Designing a nanobody against a STAS domain protein

The target is a STAS domain protein from a mine drainage metagenome, possibly one domain of a longer chain. Its sequence is: MDYEIIVDQDSVGTLRCQGRLTLPASGGFATVSDQMKATGCRTWIVDLSGVDFIDSAGMWTLLMMRDVVMQMNGRLTLSGAAGQVAKALRLTRFDDLIGVEP

The site is mostly helical, mixing hydrophobic and charged side chains. The binder is a 120-residue nanobody, numbered sequentially rather than by an antibody scheme, and it starts as: QVQLQESGGGLVQPGGSLRLSCAASGSLSRINITGWYRQTPGNQRELVATILNTGITFYADSLKGRFTISRENAENTVYLQMNSLKPEDTAIYYCKYTAFPRDRPSVDYWGQGTQVTVSS

Co-folded model of the target and the binder:
């Protein structure tokens, strides 16, 4: 998984993801977690607009990001999902655990 | 609490097949991921395959389509069908269940392990 972290002036973190959310693309989660914590942000958006495929390993990664943000007493939402990714999120009812925005 | 009951391991000749089962019981979460891992002596547990509660799957590249993970929702049971077994598949196979509760971080549960031995 290719990604970048963007912090805005309201201390909102955005994790912008690109490509396929599968293993080994998600194998660097410890690094992502450390980078998120280092920003000090408690409000996070995971931008999935650049993601064209997700499997169970990718969905696990999104759920682990939720865990990290929860441990910081923060909030994480997903945005920009389309196609197969949007369908996968809907079928699992990720909105029960993680906010999903259009 | 989640309890896992693994079964289906054993001794098999090269080229043979086995089907592992992992039955989950207790306080199950609606969103969960179940996976099979394997471990040889002196090594870390290696991911084999995972399946989400909806049936979406992932397989480690090293298995090259010889193994199939599936689930039976009515019985909360996840299966690993292992075909064309090779001596290098010999390991202890562990089921892991990751629960995602609504109000707290995820929790991992591990089975006791089941031995798979492929005679050389």

Every structure and binding effect here is computed, not measured. Each variant edits the current lead, initially the starting design, and is compared with it.

1. Problem: Binder Ile56, in CDR2, packs against target Asp55, Ser56 and Ala88. What does I56V do? Solution: The edit is predicted to be tolerated, and the current lead stays. The shorter valine loses only Ala88, apparently a dispensable contact.

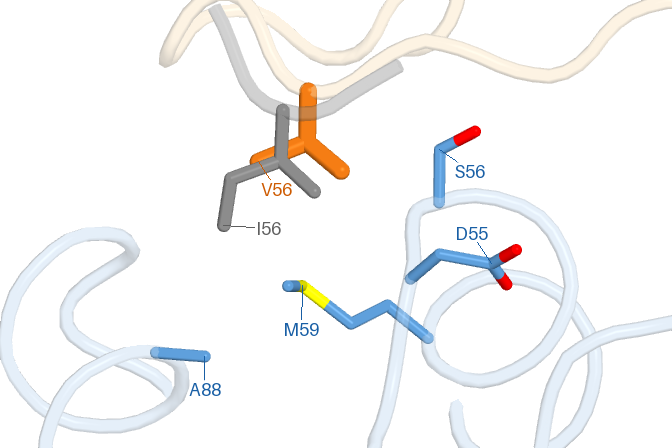
I56V beside target Asp55, Ser56, Met59 and Ala88, with the old side chain gray, the new one orange and target residues blue. These views use one predicted model apiece and draw its polar contacts as dashes; only those that persist from model to model count as bonds in the text.

2. Problem: In CDR1, binder Ile31 touches target Leu97. How does I31F fare? Solution: Predicted binding is about the same, so the edit is not kept. The ring also reaches target Leu63, Thr92 and Phe94, but wider contact brings no evident gain.

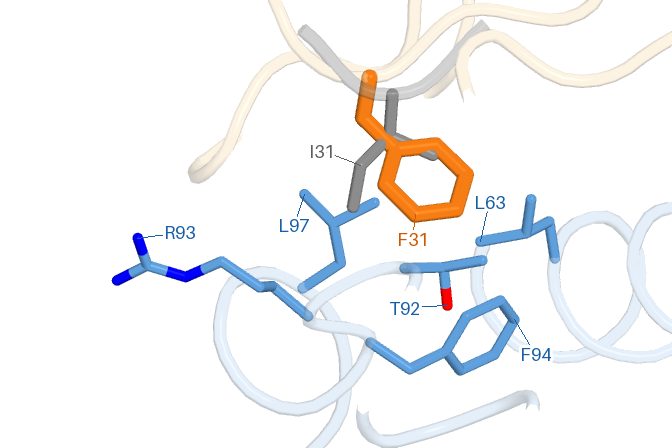
I31F with target Leu63, Thr92, Phe94 and Leu97.

3. Problem: Binder Phe58 (CDR2) rests on target Leu23, Asp55 and Ala57, with a backbone hydrogen bond to Ser56; binder Thr98 (CDR3) has no steady contact. What if F58S and T98N accompany I31F? Solution: The combination is predicted to be advantageous and becomes the current lead. Phe31 spreads as before, Ser58 gives up target Leu23 but hydrogen-bonds to Asp55, and Asn98 hydrogen-bonds to target Trp60. These polar partners may help, though neither edit is isolated.

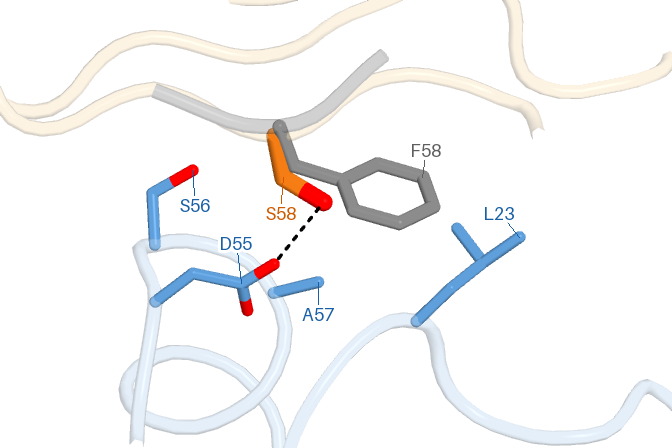
F58S with target Leu23, Asp55, Ser56 and Ala57.

4. Problem: Binder Ile33 (CDR1) packs on target Trp60, Ile56 meets target Asp55, Ser56 and Met59, and Thr57 grazes the first two. What follows from I33A, I56F and T57I? Solution: This variant is predicted to bind worse and is dropped. Binder Phe56 trades target Asp55 for Ala88 and Thr92, Ile57 remains marginal, and Ala33 loses Trp60. That loss is a plausible cause, although three edits share the result.

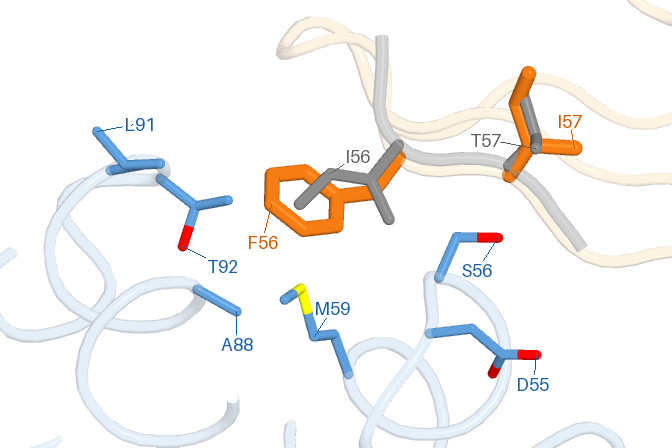
I56F and T57I near target Asp55, Ser56, Met59, Ala88 and Thr92.

5. Problem: What about I33L, at the same binder position against target Trp60? Solution: The swap is predicted to be tolerated, without replacing the current lead. Leucine still covers the tryptophan, suggesting that a similar hydrophobic volume suffices, even though binder Asn98 loses its hydrogen bond.

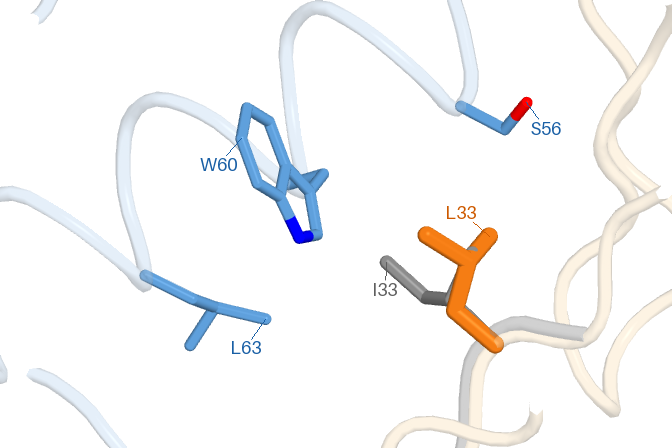
I33L near target Ser56, Trp60 and Leu63.

6. Problem: Binder Ile56 lies against target Asp55, Ser56 and Met59, while binder Ser58 and Asn98 hydrogen-bond to Asp55 and Trp60. Do I56M, S58L and N98T change matters? Solution: Little change in binding is predicted, and none is kept. Both hydrogen bonds disappear, but binder Met56 reaches target Thr92, Phe100 gains Leu97, and Pro105 gains Gln71. The new packing may compensate.

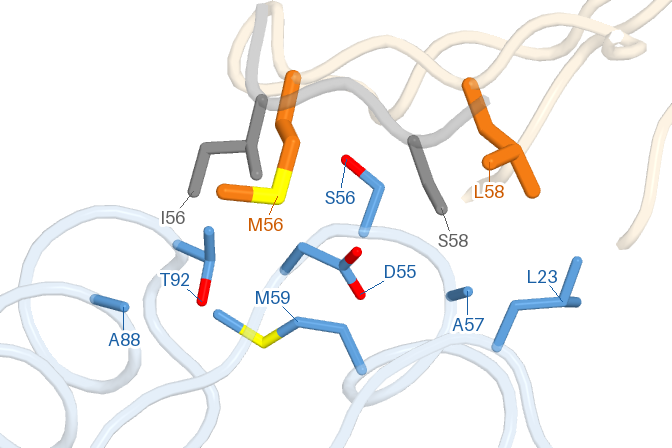
I56M and S58L near target Asp55, Ser56, Ala57, Met59 and Thr92.

7. Problem: Binder Arg30 (CDR1) forms a salt bridge with target Asp96, Leu52 (CDR2) touches target Ser56, Met59 and Thr92, and the Pro101 backbone (CDR3) bonds to target Arg66. What do R30S, L52I and P101D do? Solution: Together they are expected to help, giving a new current lead. The salt bridge goes, Ile52 releases Thr92 to binder Ile56, and Asp101 keeps the backbone bond. An acid near target Arg66 could be favorable, but the contacts do not establish a cause.

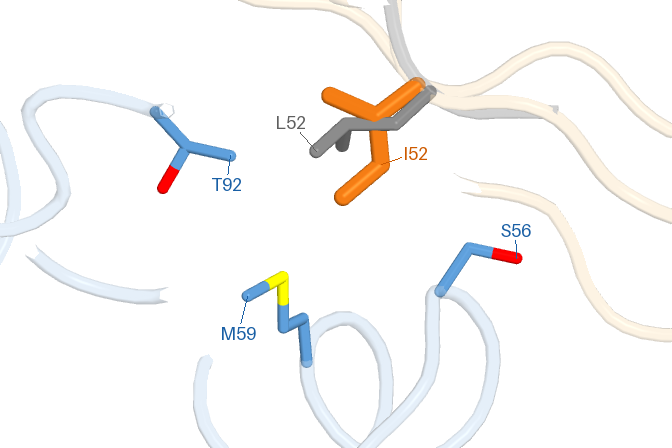
L52I with target Ser56, Met59 and Thr92.

8. Problem: Binder Phe31 packs on target Thr92, Phe94 and Leu97, Ile33 on Trp60, and Tyr59 (CDR2) brushes Leu23. How do F31L, I33V and Y59F fare? Solution: The variant is predicted to bind far worse and is discarded. Leu31 retains only target Leu97, Val33 still meets Trp60, and Phe59 has no steady partner. Shrinking two hydrophobic side chains together may loosen the fit.

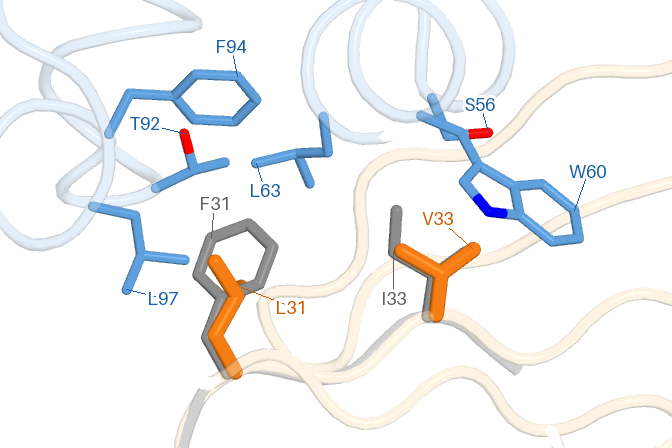
F31L and I33V near target Trp60, Thr92, Phe94 and Leu97.

9. Problem: Binder Phe31 has those same partners, Ile56 spans target Asp55, Ser56, Met59, Ala88 and Thr92, and Ser58 bonds to Asp55. What comes of F31Y, I56L and S58R? Solution: The set is predicted to be very damaging and is not kept. Tyr31 hydrogen-bonds to the target Thr92 backbone, Leu56 loses Ala88, and Arg58 forms a salt bridge with Asp55. Burying polar groups may cost more than these bonds return, but the contacts leave the cause unclear.

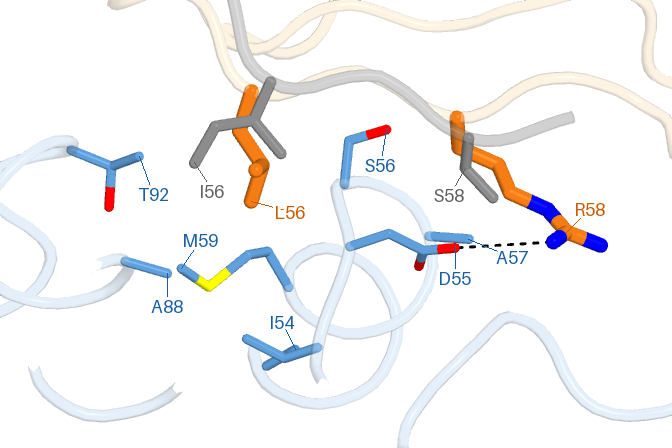
I56L and S58R near target Asp55, Ser56, Met59, Ala88 and Thr92.

10. Problem: Binder Ile33 still packs on target Trp60. What does I33A do alone? Solution: It is expected to hurt severely and is rejected. No reliable bound arrangement emerges. Since leucine was tolerated, the position probably needs enough hydrophobic bulk to reach the tryptophan.

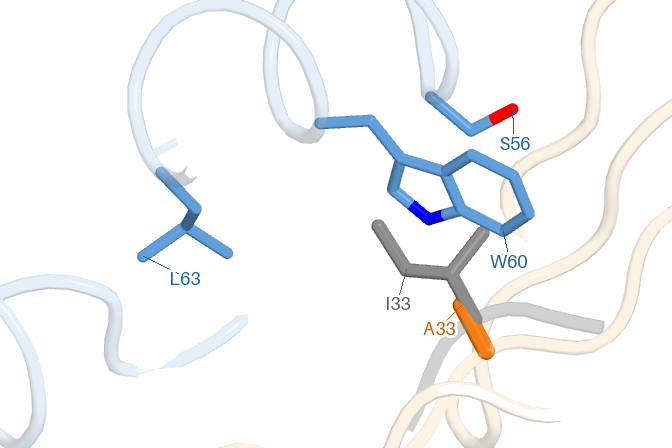
I33A near target Ser56, Trp60 and Leu63.

11. Problem: Binder Ile52 touches target Ser56 and Met59, Ser58 bonds to Asp55 and Ser56, and Phe100 (CDR3) covers Trp60, Leu63 and Leu97. What of I52Y, S58H and F100I? Solution: Predicted binding is much worse, so the current lead stands. Tyr52 sits on target Thr92 and Phe94 instead, His58 loses both hydrogen bonds, and Ile100 loses Trp60. Bulkier CDR2 residues may displace that loop, though no edit is isolated.

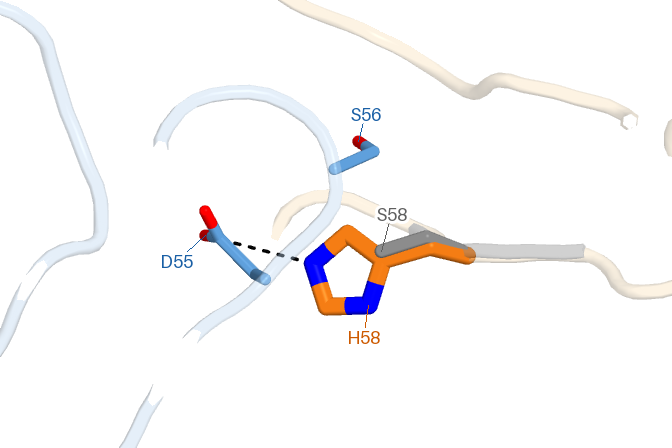
S58H by target Asp55 and Ser56, with the old binder laid onto the new pose.

12. Problem: In CDR2, binder Thr50 hydrogen-bonds to target Ser56 and Thr54 touches Thr92; in CDR3, Ser106 hydrogen-bonds to target Asp67. What happens with T50Y, T54I and S106L? Solution: They are predicted to be highly damaging and are dropped. The binder cannot be placed with confidence. Larger side chains may crowd sites suited to small hydroxyl-bearing residues.

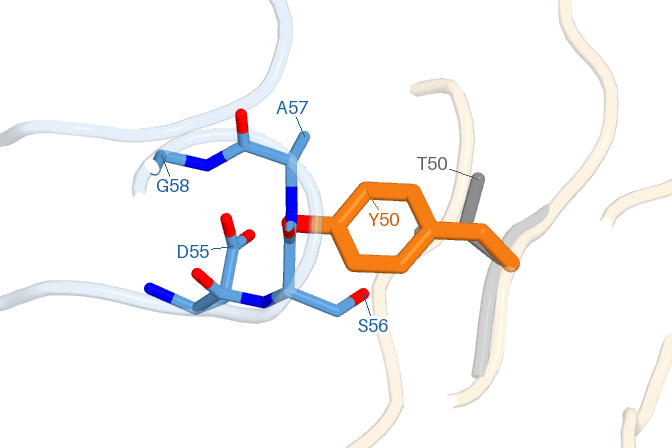
T50Y near target Asp55, Ser56, Ala57 and Gly58, with the variant laid onto the earlier pose.

13. Problem: Binder Pro105, in CDR3, packs on target Asp67 and Met70. What does P105D bring? Solution: This edit is expected to hurt greatly and is not retained. Aspartate hydrogen-bonds to target Gln71 but loses Met70 and places negative charge beside Asp67. Repulsion is a likely reason, perhaps compounded by losing proline's rigidity.

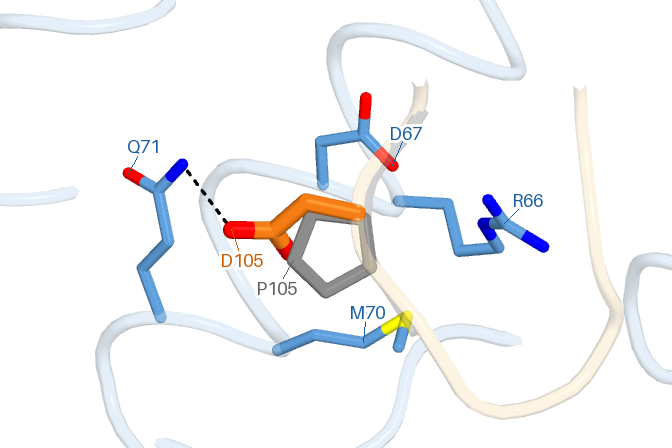
P105D with target Arg66, Asp67, Met70 and Gln71.

14. Problem: Binder Thr57 shares a backbone hydrogen bond with target Ser56, while Pro105 and Ser106 both engage target Asp67. How do T57Q, P105V and S106Y fare? Solution: The variant is predicted to bind much worse and is set aside. With no dependable complex to inspect, disruption of the proline and serine pair is only a plausible explanation.

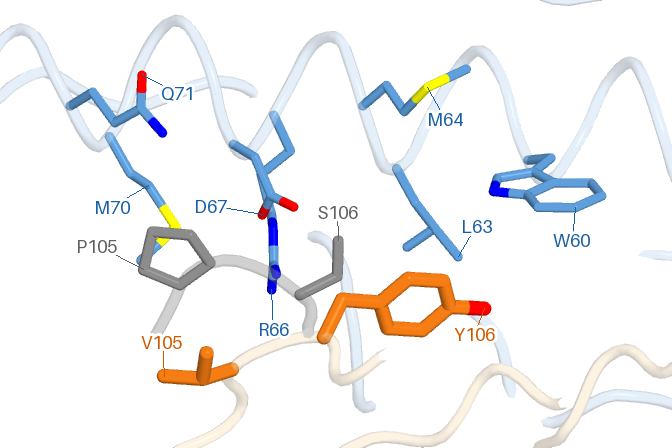
P105V and S106Y near target Arg66, Asp67, Met70 and Gln71.

15. Problem: Binder Phe31 rests on target Thr92, Phe94 and Leu97. What is the effect of F31G? Solution: It is predicted to be severely damaging, and phenylalanine stays. The binder finds no convincing placement. Glycine presumably leaves the hydrophobic patch uncovered and makes CDR1 more flexible.

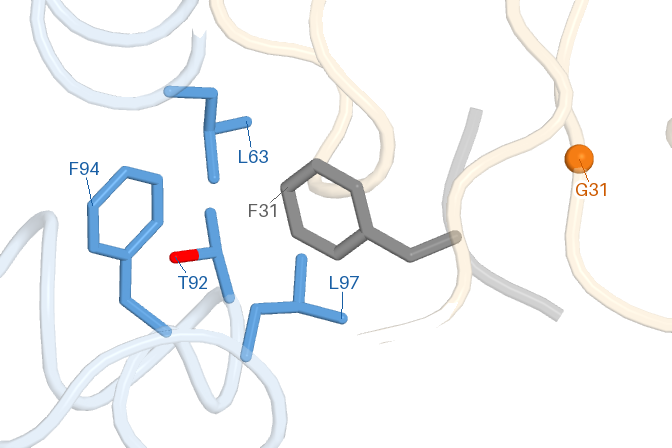
F31G near target Leu63, Thr92, Phe94 and Leu97, with the variant laid onto the earlier pose.

16. Problem: Binder Gly55, in CDR2, has no steady target contact. What does G55T do? Solution: The edit is predicted to be advantageous and enters the current lead. Threonine has no steady contact either, but binder Ile52 regains target Thr92 and Asn98 regains its bond to Trp60, while Thr54 and Ile56 lose some packing. An indirect effect on loop shape is possible.

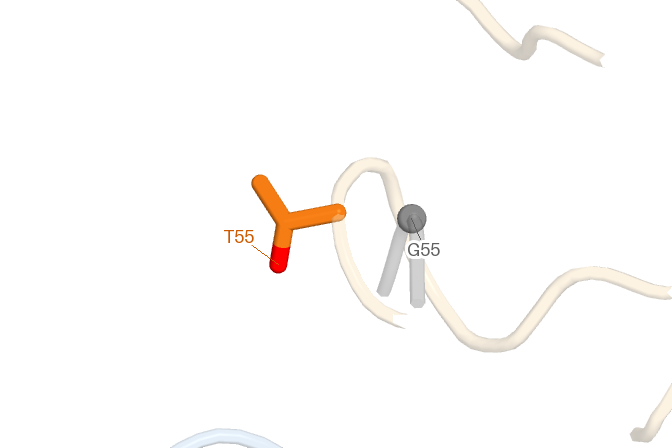
G55T, with no target residue close enough to be drawn.

The best design carries R30S, I31F, L52I, G55T, F58S, T98N and P101D. It is predicted to bind far better than the start, with moderate confidence in its interface. Its sequence is: QVQLQESGGGLVQPGGSLRLSCAASGSLSSFNITGWYRQTPGNQRELVATIINTTITSYADSLKGRFTISRENAENTVYLQMNSLKPEDTAIYYCKYNAFDRDRPSVDYWGQGTQVTVSS

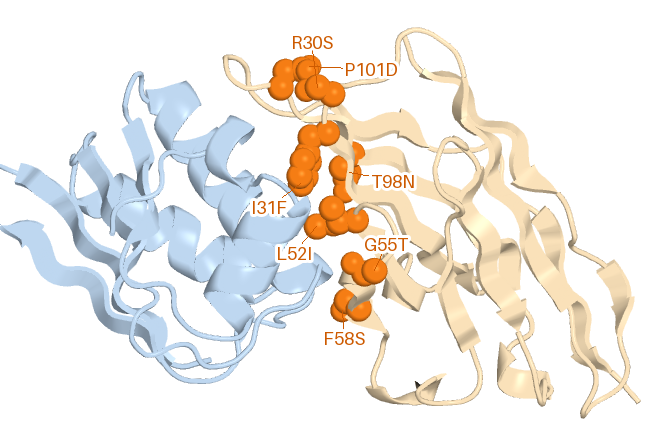
The final complex, with the target pale blue, the binder pale orange and side chains that differ from the start as orange spheres.

The predictions favor substantial hydrophobic side chains over the target's nonpolar surface: isoleucine or leucine at binder position 33 against Trp60, Phe31 against Leu63, Thr92, Phe94 and Leu97, and Phe100 against Leu63, Met64 and Leu97. Binder Ile52 and Ile56 pack around target Ser56 and Thr92, with some latitude at binder position 56.

The favored design meets polar patches with small hydroxyls: binder Thr50 and Ser58 at target Ser56 and Asp55, and binder Ser106 at target Asp67, next to binder Pro105. Its CDR3 also makes backbone hydrogen bonds to target Arg66 and a salt bridge from Arg102 to target Asp96.

The clearest things the predictions disfavor are stripping the side chain at binder position 31 or 33 and putting an acid at 105. Bulky replacements at 50, 52 and 106 also look risky, although they were tried only alongside other edits.